# Editing a nanobody against ribonuclease VapC

The target is bacterial ribonuclease VapC: MSTVLLDTNIVSYLFKRDTRADIYAEHLRNRELAIAVMTVAELFQWAAVRRWGEARIARLEQHLEHYTALPVDIDTCRQWATVRASRSDVGLPISPQDAWIAATALRYRLPLVTHNPDDFQQIPGLTVITEA

The starting nanobody, numbered sequentially like the target: QVQLVETGGGLVQAGGSLRLSCAASGNISSISLMGWFRQAPGKQRELVAAIFRSGTTNYADSVKGRFTISRDNTKGSVYLQMNSLKPEDTAVYYCAAHSPRNIFRGWAYWGRGTQVTVSS

Computed backbone of the complex, before any changes:
């Protein structure tokens, strides 16, 4: 059994029971599922933008109990800075949000499962798992 | 809920070794991530080592190569083997566990701590 970090879109597919979640089943089966704190923030932002009621927010909170939300420490911040600088050096700037996800994966040495692999291209040391 | 109890702290000469143990009890089957933190007087508490249920480990740079975290999922125990100890490792060491149910807290369960003192 191993641990993987999930990008925000993968978590949203699982929460919505989107059929795209099915193509990732073998990558997630029998594994511990981790997420970045930034993914938690993005999912609550999604709920806020869509003006979800209390019941639907409670469902999201319950769903998030399936994942380990990994803490941010100073070493995570150093990874974030390196990721952003290295992507800027090759002319492919990465969003601050995606940089937090990549930095978390690097800090804890986890492969990242994502449906948007282009967002995470050319990040040294990052293993990306995708069915995109 | 989960209770965590540390043992194994003490006084040791620089260059020596200690092994810390943390016994977890209660609803332990749901806990994925466990770890050891330390806090020296007047300093912020810092993560020293973490271990997933899967056995994947992570270490602070300051202890990499000297400390080893391990876990017995059947017993709910986590251990920290500390070798080549330095006076800078002097701190209260806390066992902690991450809780998925309280995502705002991250590390929701904490032991009382055990003192480690490294004399020169």

All structures and binding outcomes here are predictions from modelled interfaces, not measurements.

## S54->H

Is the S54->H mutant predicted to be a poorer binder than the incumbent, our starting design?

Result: Yes, a poorer binder is predicted. In CDR2, serine 54 rests against target S2 and hydrogen-bonds to target T3. With histidine, the nanobody has no reliable modelled placement, so the ring may be too bulky here. The starting design stays.

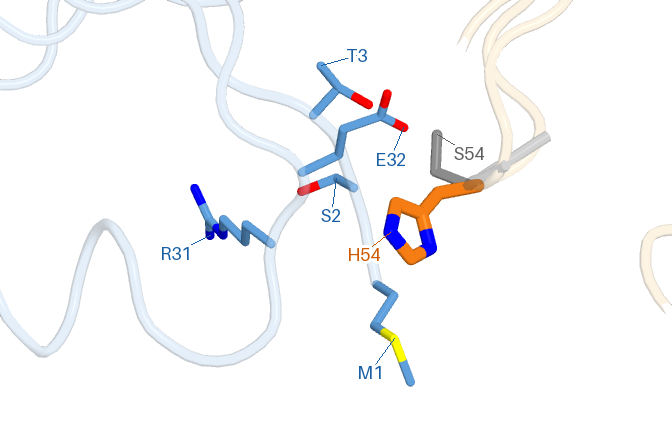
S54->H beside target M1, S2, T3, R31 and E32, with the old side chain gray, the new one orange and target residues blue. Only one of the repeated predictions is pictured each time, with dashes for its possible hydrogen bonds; the text follows the consensus of the predictions, so the two can differ.

## I103->F

Does I103->F cost us any predicted binding?

Result: No, it gains predicted binding and becomes the incumbent. Isoleucine in CDR3 touches target L64, while phenylalanine also reaches V40 and A69. The larger ring probably covers this hydrophobic patch more fully.

Elsewhere, binder F52 gains contact with target E32, and binder N58 hydrogen-bonds to the backbone of target R107. Binder R53 loses its salt bridge to E32.

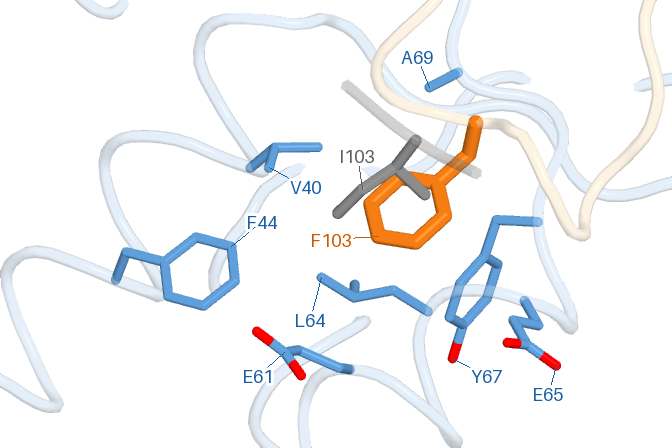
I103->F among target V40, F44, E61, L64, E65, Y67 and A69.

## T56->H and H98->K

Is the mutant with T56->H and H98->K predicted to bind more strongly than the incumbent, or more weakly?

Result: Much more strongly in the model, and both edits carry forward. In CDR2, threonine 56 only grazes the target, whereas histidine hydrogen-bonds to the backbone of target Y108 and lies against R109 and L110. In CDR3, lysine 98 keeps histidine's contact with target T68 and its bond to the A69 backbone, while its long chain also lies along A69 and P71.

Binder F103 trades target A69 for F44, and binder R101 loses its salt bridge to target E65. Either edit, or both, could supply the gain.

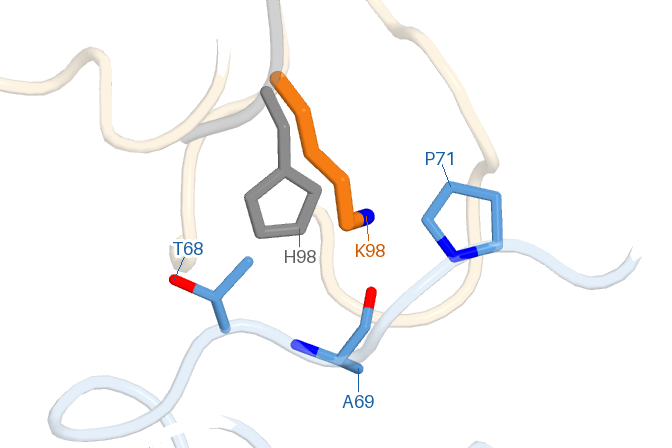
H98->K beside target T68, A69 and P71.

## S54->T

Is S54->T predicted to enhance affinity, reduce it or be neutral?

Result: Strongly affinity-reducing in the prediction, so serine stays. In the incumbent, S54 hydrogen-bonds to target T3 and, through both side chain and backbone, to target E32. Threonine keeps the T3 bond and the contacts with target M1 and S2, but loses the bonds to E32. Its extra methyl group may disturb a close fit.

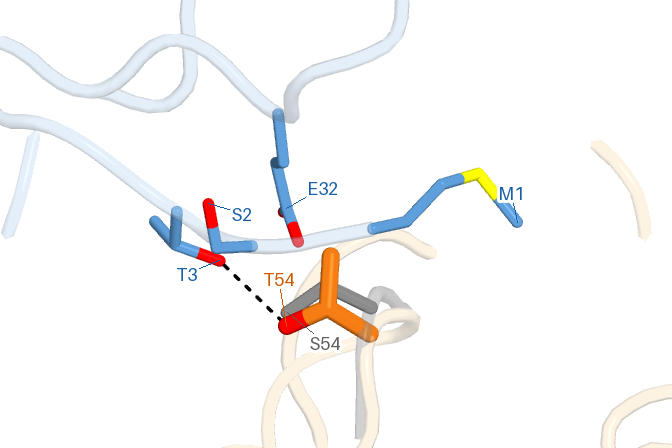
S54->T beside target M1, S2, T3 and E32.

## S32->N and N58->G

Is the mutant with S32->N and N58->G expected to be a poorer binder than the incumbent?

Result: Yes, a far poorer predicted binder, and neither edit is kept. In CDR1, asparagine 32 preserves serine's hydrogen bond and contact with target T68. In CDR2, glycine 58 gives up asparagine's bonds to the side chain and backbone of target R107. Binder H56 gains target T3, while binder K98 loses some contact with target A69.

Removing the side chain at 58 is a plausible cause, but the edit at 32 may also matter.

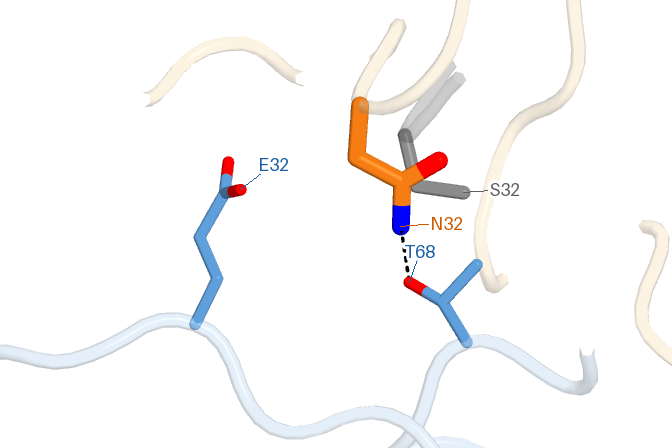
S32->N beside target E32 and T68.

## S32->K and F52->K

Do S32->K and F52->K cost us any predicted binding?

Result: Yes, much predicted binding is lost, and the incumbent stands. Binder S32 bonds to target T68, while F52 in CDR2 sits against target T3, E32, L70 and Y108. The mutant finds no dependable pose. Long, charged lysines may be poor substitutes for a small hydroxyl and a flat hydrophobic ring.

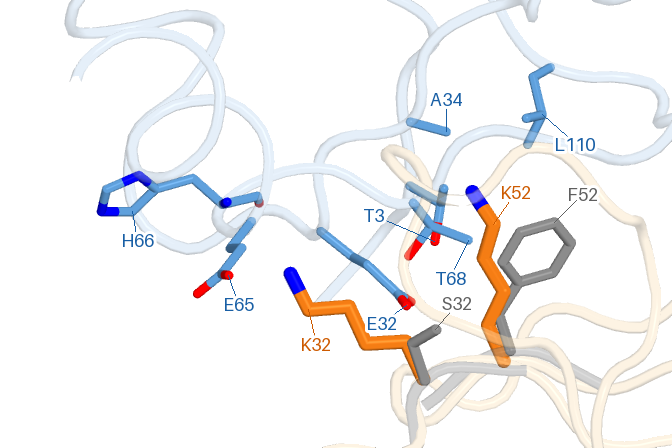
F52->K and S32->K laid onto the incumbent's pose, with target T3, E32, A34, E65, H66, T68 and L110.

## R101->Y

Which better describes the R101->Y mutant: a stronger predicted binder than the incumbent, or a weaker one?

Result: A much weaker one in the model, so arginine stays. This CDR3 arginine only brushes target E65, whereas tyrosine lies against both L64 and E65. The added contact does not explain the loss. Arginine may offer a useful positive charge near the glutamate even without a steady salt bridge.

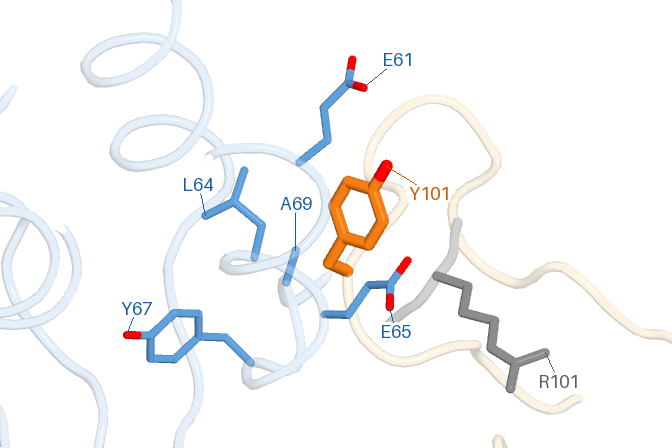
R101->Y with the old binder laid onto the new pose, beside target E61, L64, E65, Y67 and A69.

## K98->H and G106->D

How should the mutant with K98->H and G106->D be classed for predicted affinity: enhancing, reducing or neutral?

Result: Affinity-reducing, as modelled, and both edits are dropped. Histidine 98 retains the bond to the backbone of target A69 but loses lysine's packing along T68, A69 and P71. Also in CDR3, glycine 106 skims target P71, and aspartate only skims P71 and V72. The lost packing may matter, as may adding charge and restricting the loop at 106.

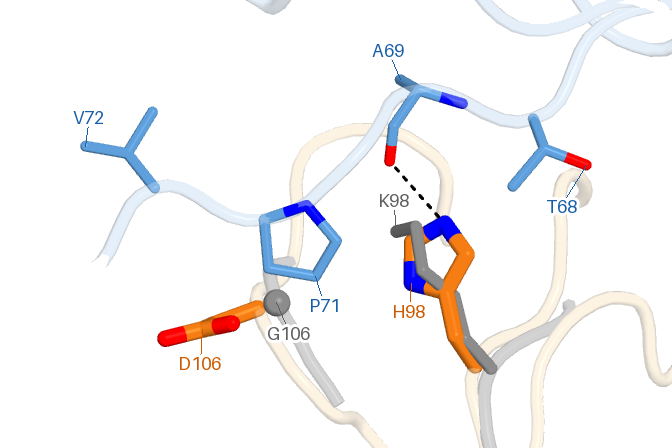
K98->H and G106->D beside target T68, A69, P71 and V72.

## S32->Y

Is the S32->Y mutant a poorer predicted binder than the incumbent?

Result: Yes, far poorer by prediction, so serine stays. Tyrosine touches target Y67 and T68, and exchanges serine's hydrogen bond to T68 for one to the E65 backbone. Binder K98 loses its T68 contact and its bond to the A69 backbone. The large ring seems to make its new contacts at a neighbour's expense.

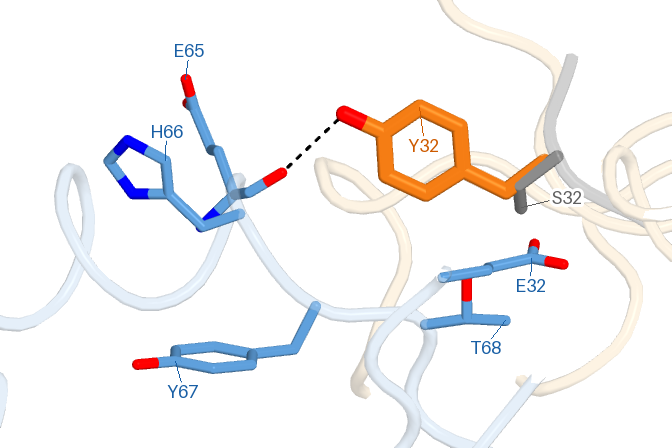
S32->Y beside target E32, E65, H66, Y67 and T68.

## P100->W

Does P100->W cost us anything in modelled binding?

Result: Yes, the modelled loss is large, and proline stays. Either residue at this CDR3 position rests against target E65. With tryptophan, however, binder S32 loses its bond to target T68, and binder F103 leaves target F44 while gaining I35 and A69. Proline's rigid ring may hold the loop in a shape that positions its neighbours.

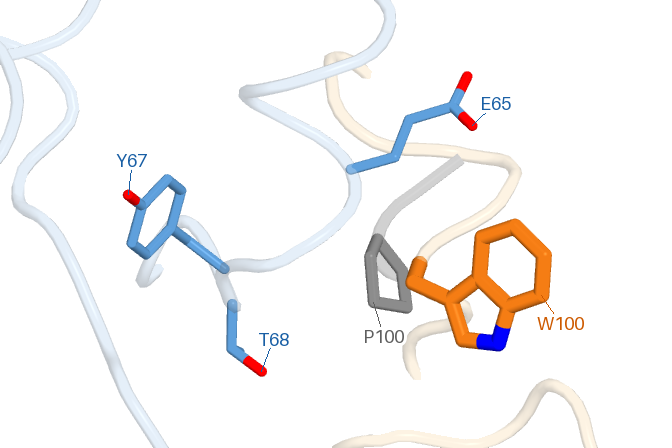
P100->W beside target E65, Y67 and T68.

## S32->D and F52->Y

Should we expect the mutant with S32->D and F52->Y to bind more strongly than the incumbent, or more weakly?

Result: Much weaker binding is expected, and neither edit is kept. No trustworthy pose emerges to compare with serine's bond to target T68 or phenylalanine's fit against target T3, E32, L70 and Y108. Aspartate could be repelled by target E32, or tyrosine's hydroxyl could crowd the site.

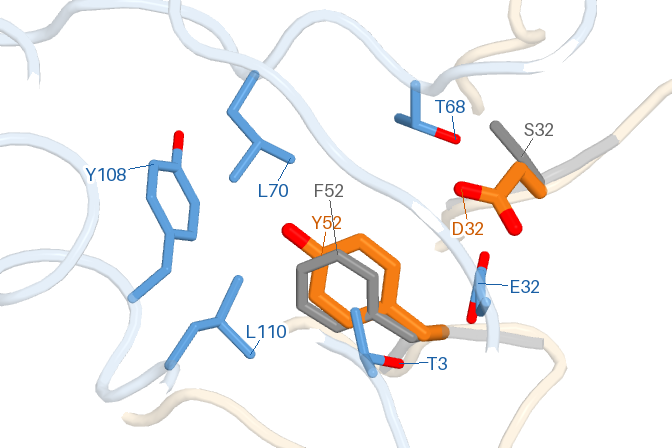
F52->Y and S32->D laid onto the incumbent's pose, with target T3, E32, T68, L70, Y108 and L110.

## S32->A and F104->H

Are S32->A and F104->H together predicted to be affinity-enhancing, affinity-reducing or neutral?

Result: About neutral in the prediction, so the incumbent remains. Alanine 32 still touches target T68 but cannot form serine's hydrogen bond. In CDR3, histidine 104 gives up phenylalanine's contact with target F44 and finds no steady replacement. Binder R101 regains its salt bridge to target E65, which may offset these losses. Small size could matter more at 32 than the hydroxyl does.

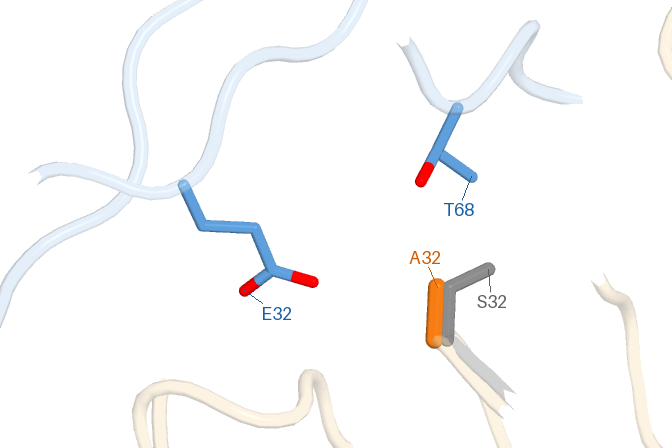
S32->A beside target E32 and T68.

## H56->R

Is the H56->R mutant modelled as a poorer binder than the incumbent?

Result: Yes, a far poorer modelled binder, so histidine stays. Arginine still touches target L110, but its hydrogen bond goes to the backbone of R109 instead of Y108, and it loses histidine's packing against R109. A compact ring probably suits this loop better than a positive charge placed beside the target's own arginine.

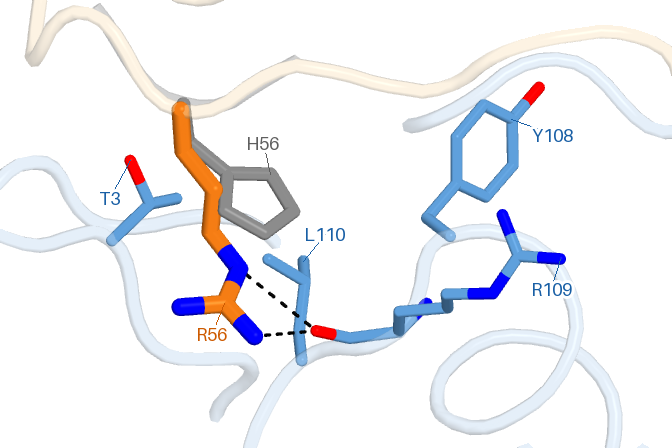
H56->R beside target T3, Y108, R109 and L110.

## F52->N and F104->S

Is there a predicted binding cost to F52->N and F104->S?

Result: Yes, a large predicted cost, and both edits are dropped. Binder F52 covers target T3, E32, L70 and Y108, and binder F104 meets target F44. With small polar residues in their places, the pose becomes uncertain. Lost hydrophobic contact is a likely reason, though we cannot apportion it between the edits.

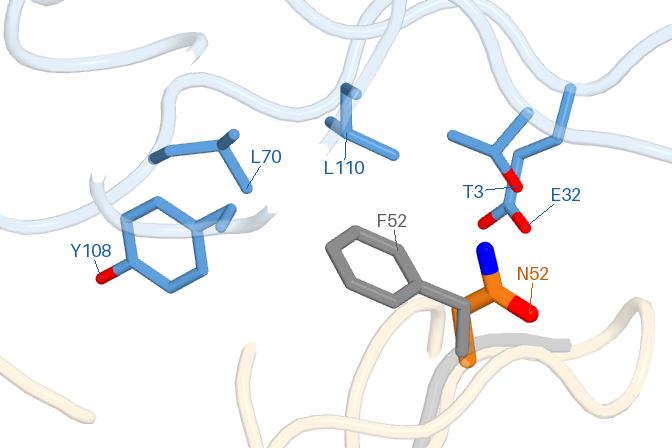
F52->N laid onto the incumbent's pose, with target T3, E32, L70, Y108 and L110.

## S32->D and L33->V

Is the mutant with S32->D and L33->V a stronger predicted binder than the incumbent, or a weaker one?

Result: A much weaker predicted binder, so the incumbent holds. Binder S32 bonds to target T68, while its CDR1 neighbour L33 only lightly touches target L70 and P71. The mutant cannot be placed reliably. Both mutants carrying aspartate 32 behave this way, which casts suspicion on it, although each has another edit.

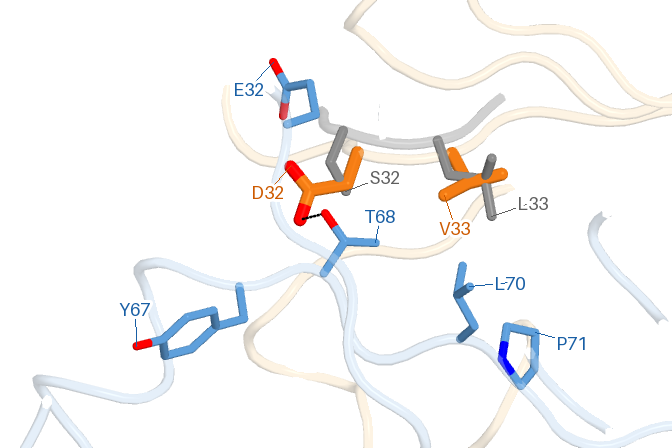
S32->D and L33->V with target E32, Y67, T68, L70 and P71.

## S54->N

Does the prediction class S54->N as affinity-enhancing, affinity-reducing or neutral?

Result: It is predicted to be strongly affinity-reducing, and serine stays. Serine nestles against target M1 and S2 and bonds to T3 and E32, whereas asparagine yields no settled pose. Histidine, threonine and asparagine can all form hydrogen bonds, yet all are larger than serine, suggesting that space is the limit.

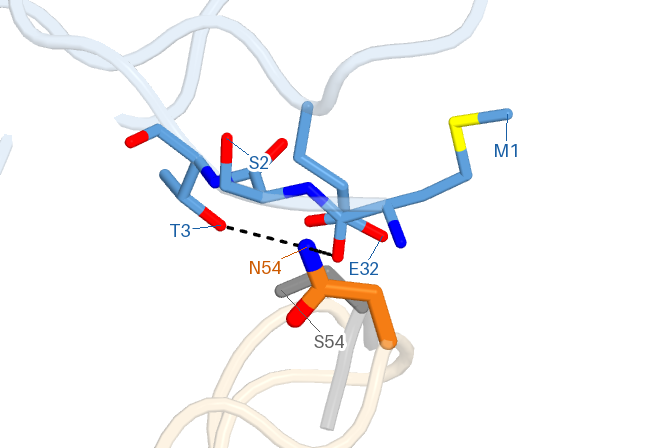
S54->N with target M1, S2, T3 and E32.

## N58->I and F103->Y

Is the mutant with N58->I and F103->Y predicted to bind more poorly than the incumbent?

Result: No, it is a better predicted binder and becomes the incumbent. Isoleucine 58 exchanges asparagine's bonds to target R107 for packing against Y108 and R109. Tyrosine 103 keeps phenylalanine's contacts with target V40, F44 and L64, but loses E61. Nonpolar contact may compensate for the lost bonds at 58, though neither edit is tested alone.

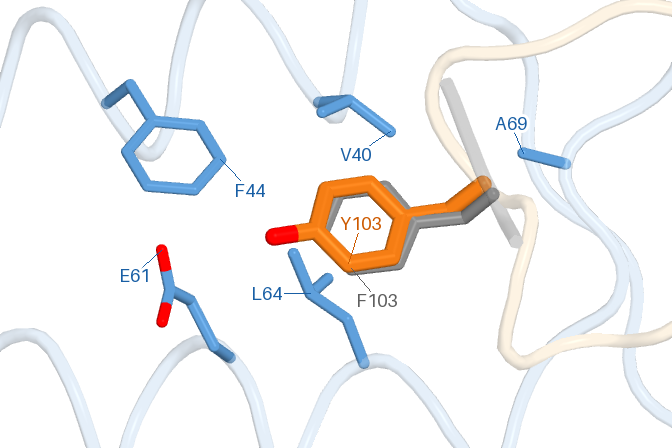
F103->Y among target V40, F44, E61, L64 and A69.

## S32->G and Y103->F

Do S32->G and Y103->F cost us any modelled binding?

Result: Yes, modelled binding is lost, and neither edit is kept. Glycine 32 loses serine's bond to target T68 and only grazes E32 and T68. Phenylalanine 103 keeps target V40 and L64 but loses tyrosine's contact with F44. Binder K98 also slips off T68. Both sites lose contact, so this does not establish that tyrosine is preferable to phenylalanine.

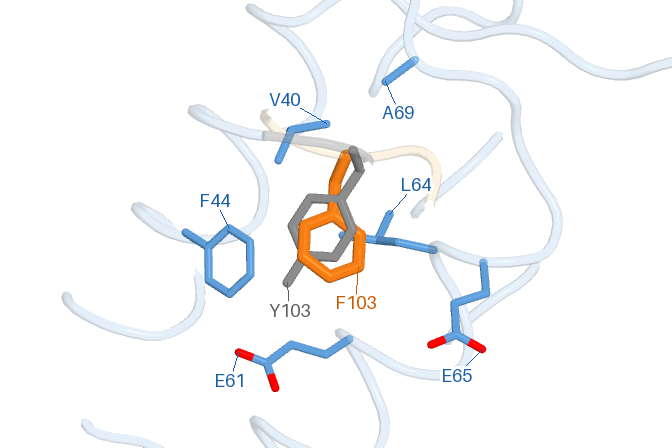
Y103->F among target V40, F44, E61, L64, E65 and A69.

## The final design

The best design overall is: QVQLVETGGGLVQAGGSLRLSCAASGNISSISLMGWFRQAPGKQRELVAAIFRSGHTIYADSVKGRFTISRDNTKGSVYLQMNSLKPEDTAVYYCAAKSPRNYFRGWAYWGRGTQVTVSS

It differs from the start by T56->H, N58->I, H98->K and I103->Y. It is predicted to bind far better than the start, with a confidently modelled interface.

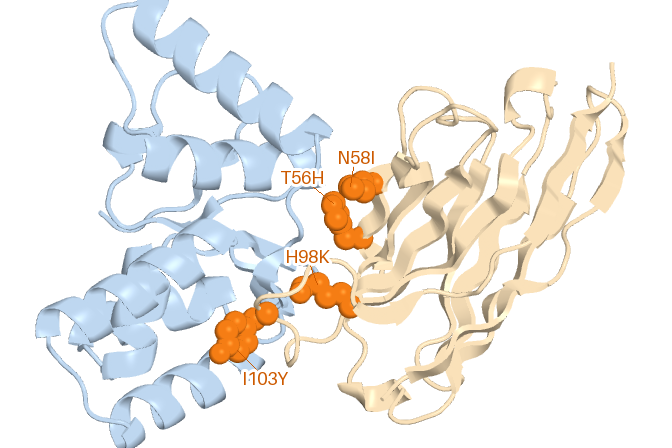
The final complex, with the target pale blue, the binder pale orange and side chains that differ from the start as orange spheres.

## What VapC wants from a binder

In CDR3, the predictions favor an aromatic ring at 103 against the target's helical residues V40, F44 and L64. They favor keeping proline 100 and arginine 101 near target E65. The best design also lays lysine 98 along target T68, A69 and P71, with a backbone hydrogen bond to A69.

In CDR2, they favor serine 54 beside target T3 and E32, and histidine 56 against target Y108, R109 and L110. Phenylalanine 52 near target L70 and isoleucine 58 near Y108 and R109 supply hydrophobic contact, though both are only tested in paired edits. In CDR1, position 32 appears to need a small side chain facing target T68, either serine or possibly alanine.

The predictions argue against enlarging 54, placing bulky or charged residues at 32, putting arginine at 56, and introducing large aromatics at 100 or 101. Every mutant that replaces F52 also fares badly. New contacts are not enough on their own, especially when they disturb those that neighbouring residues already make.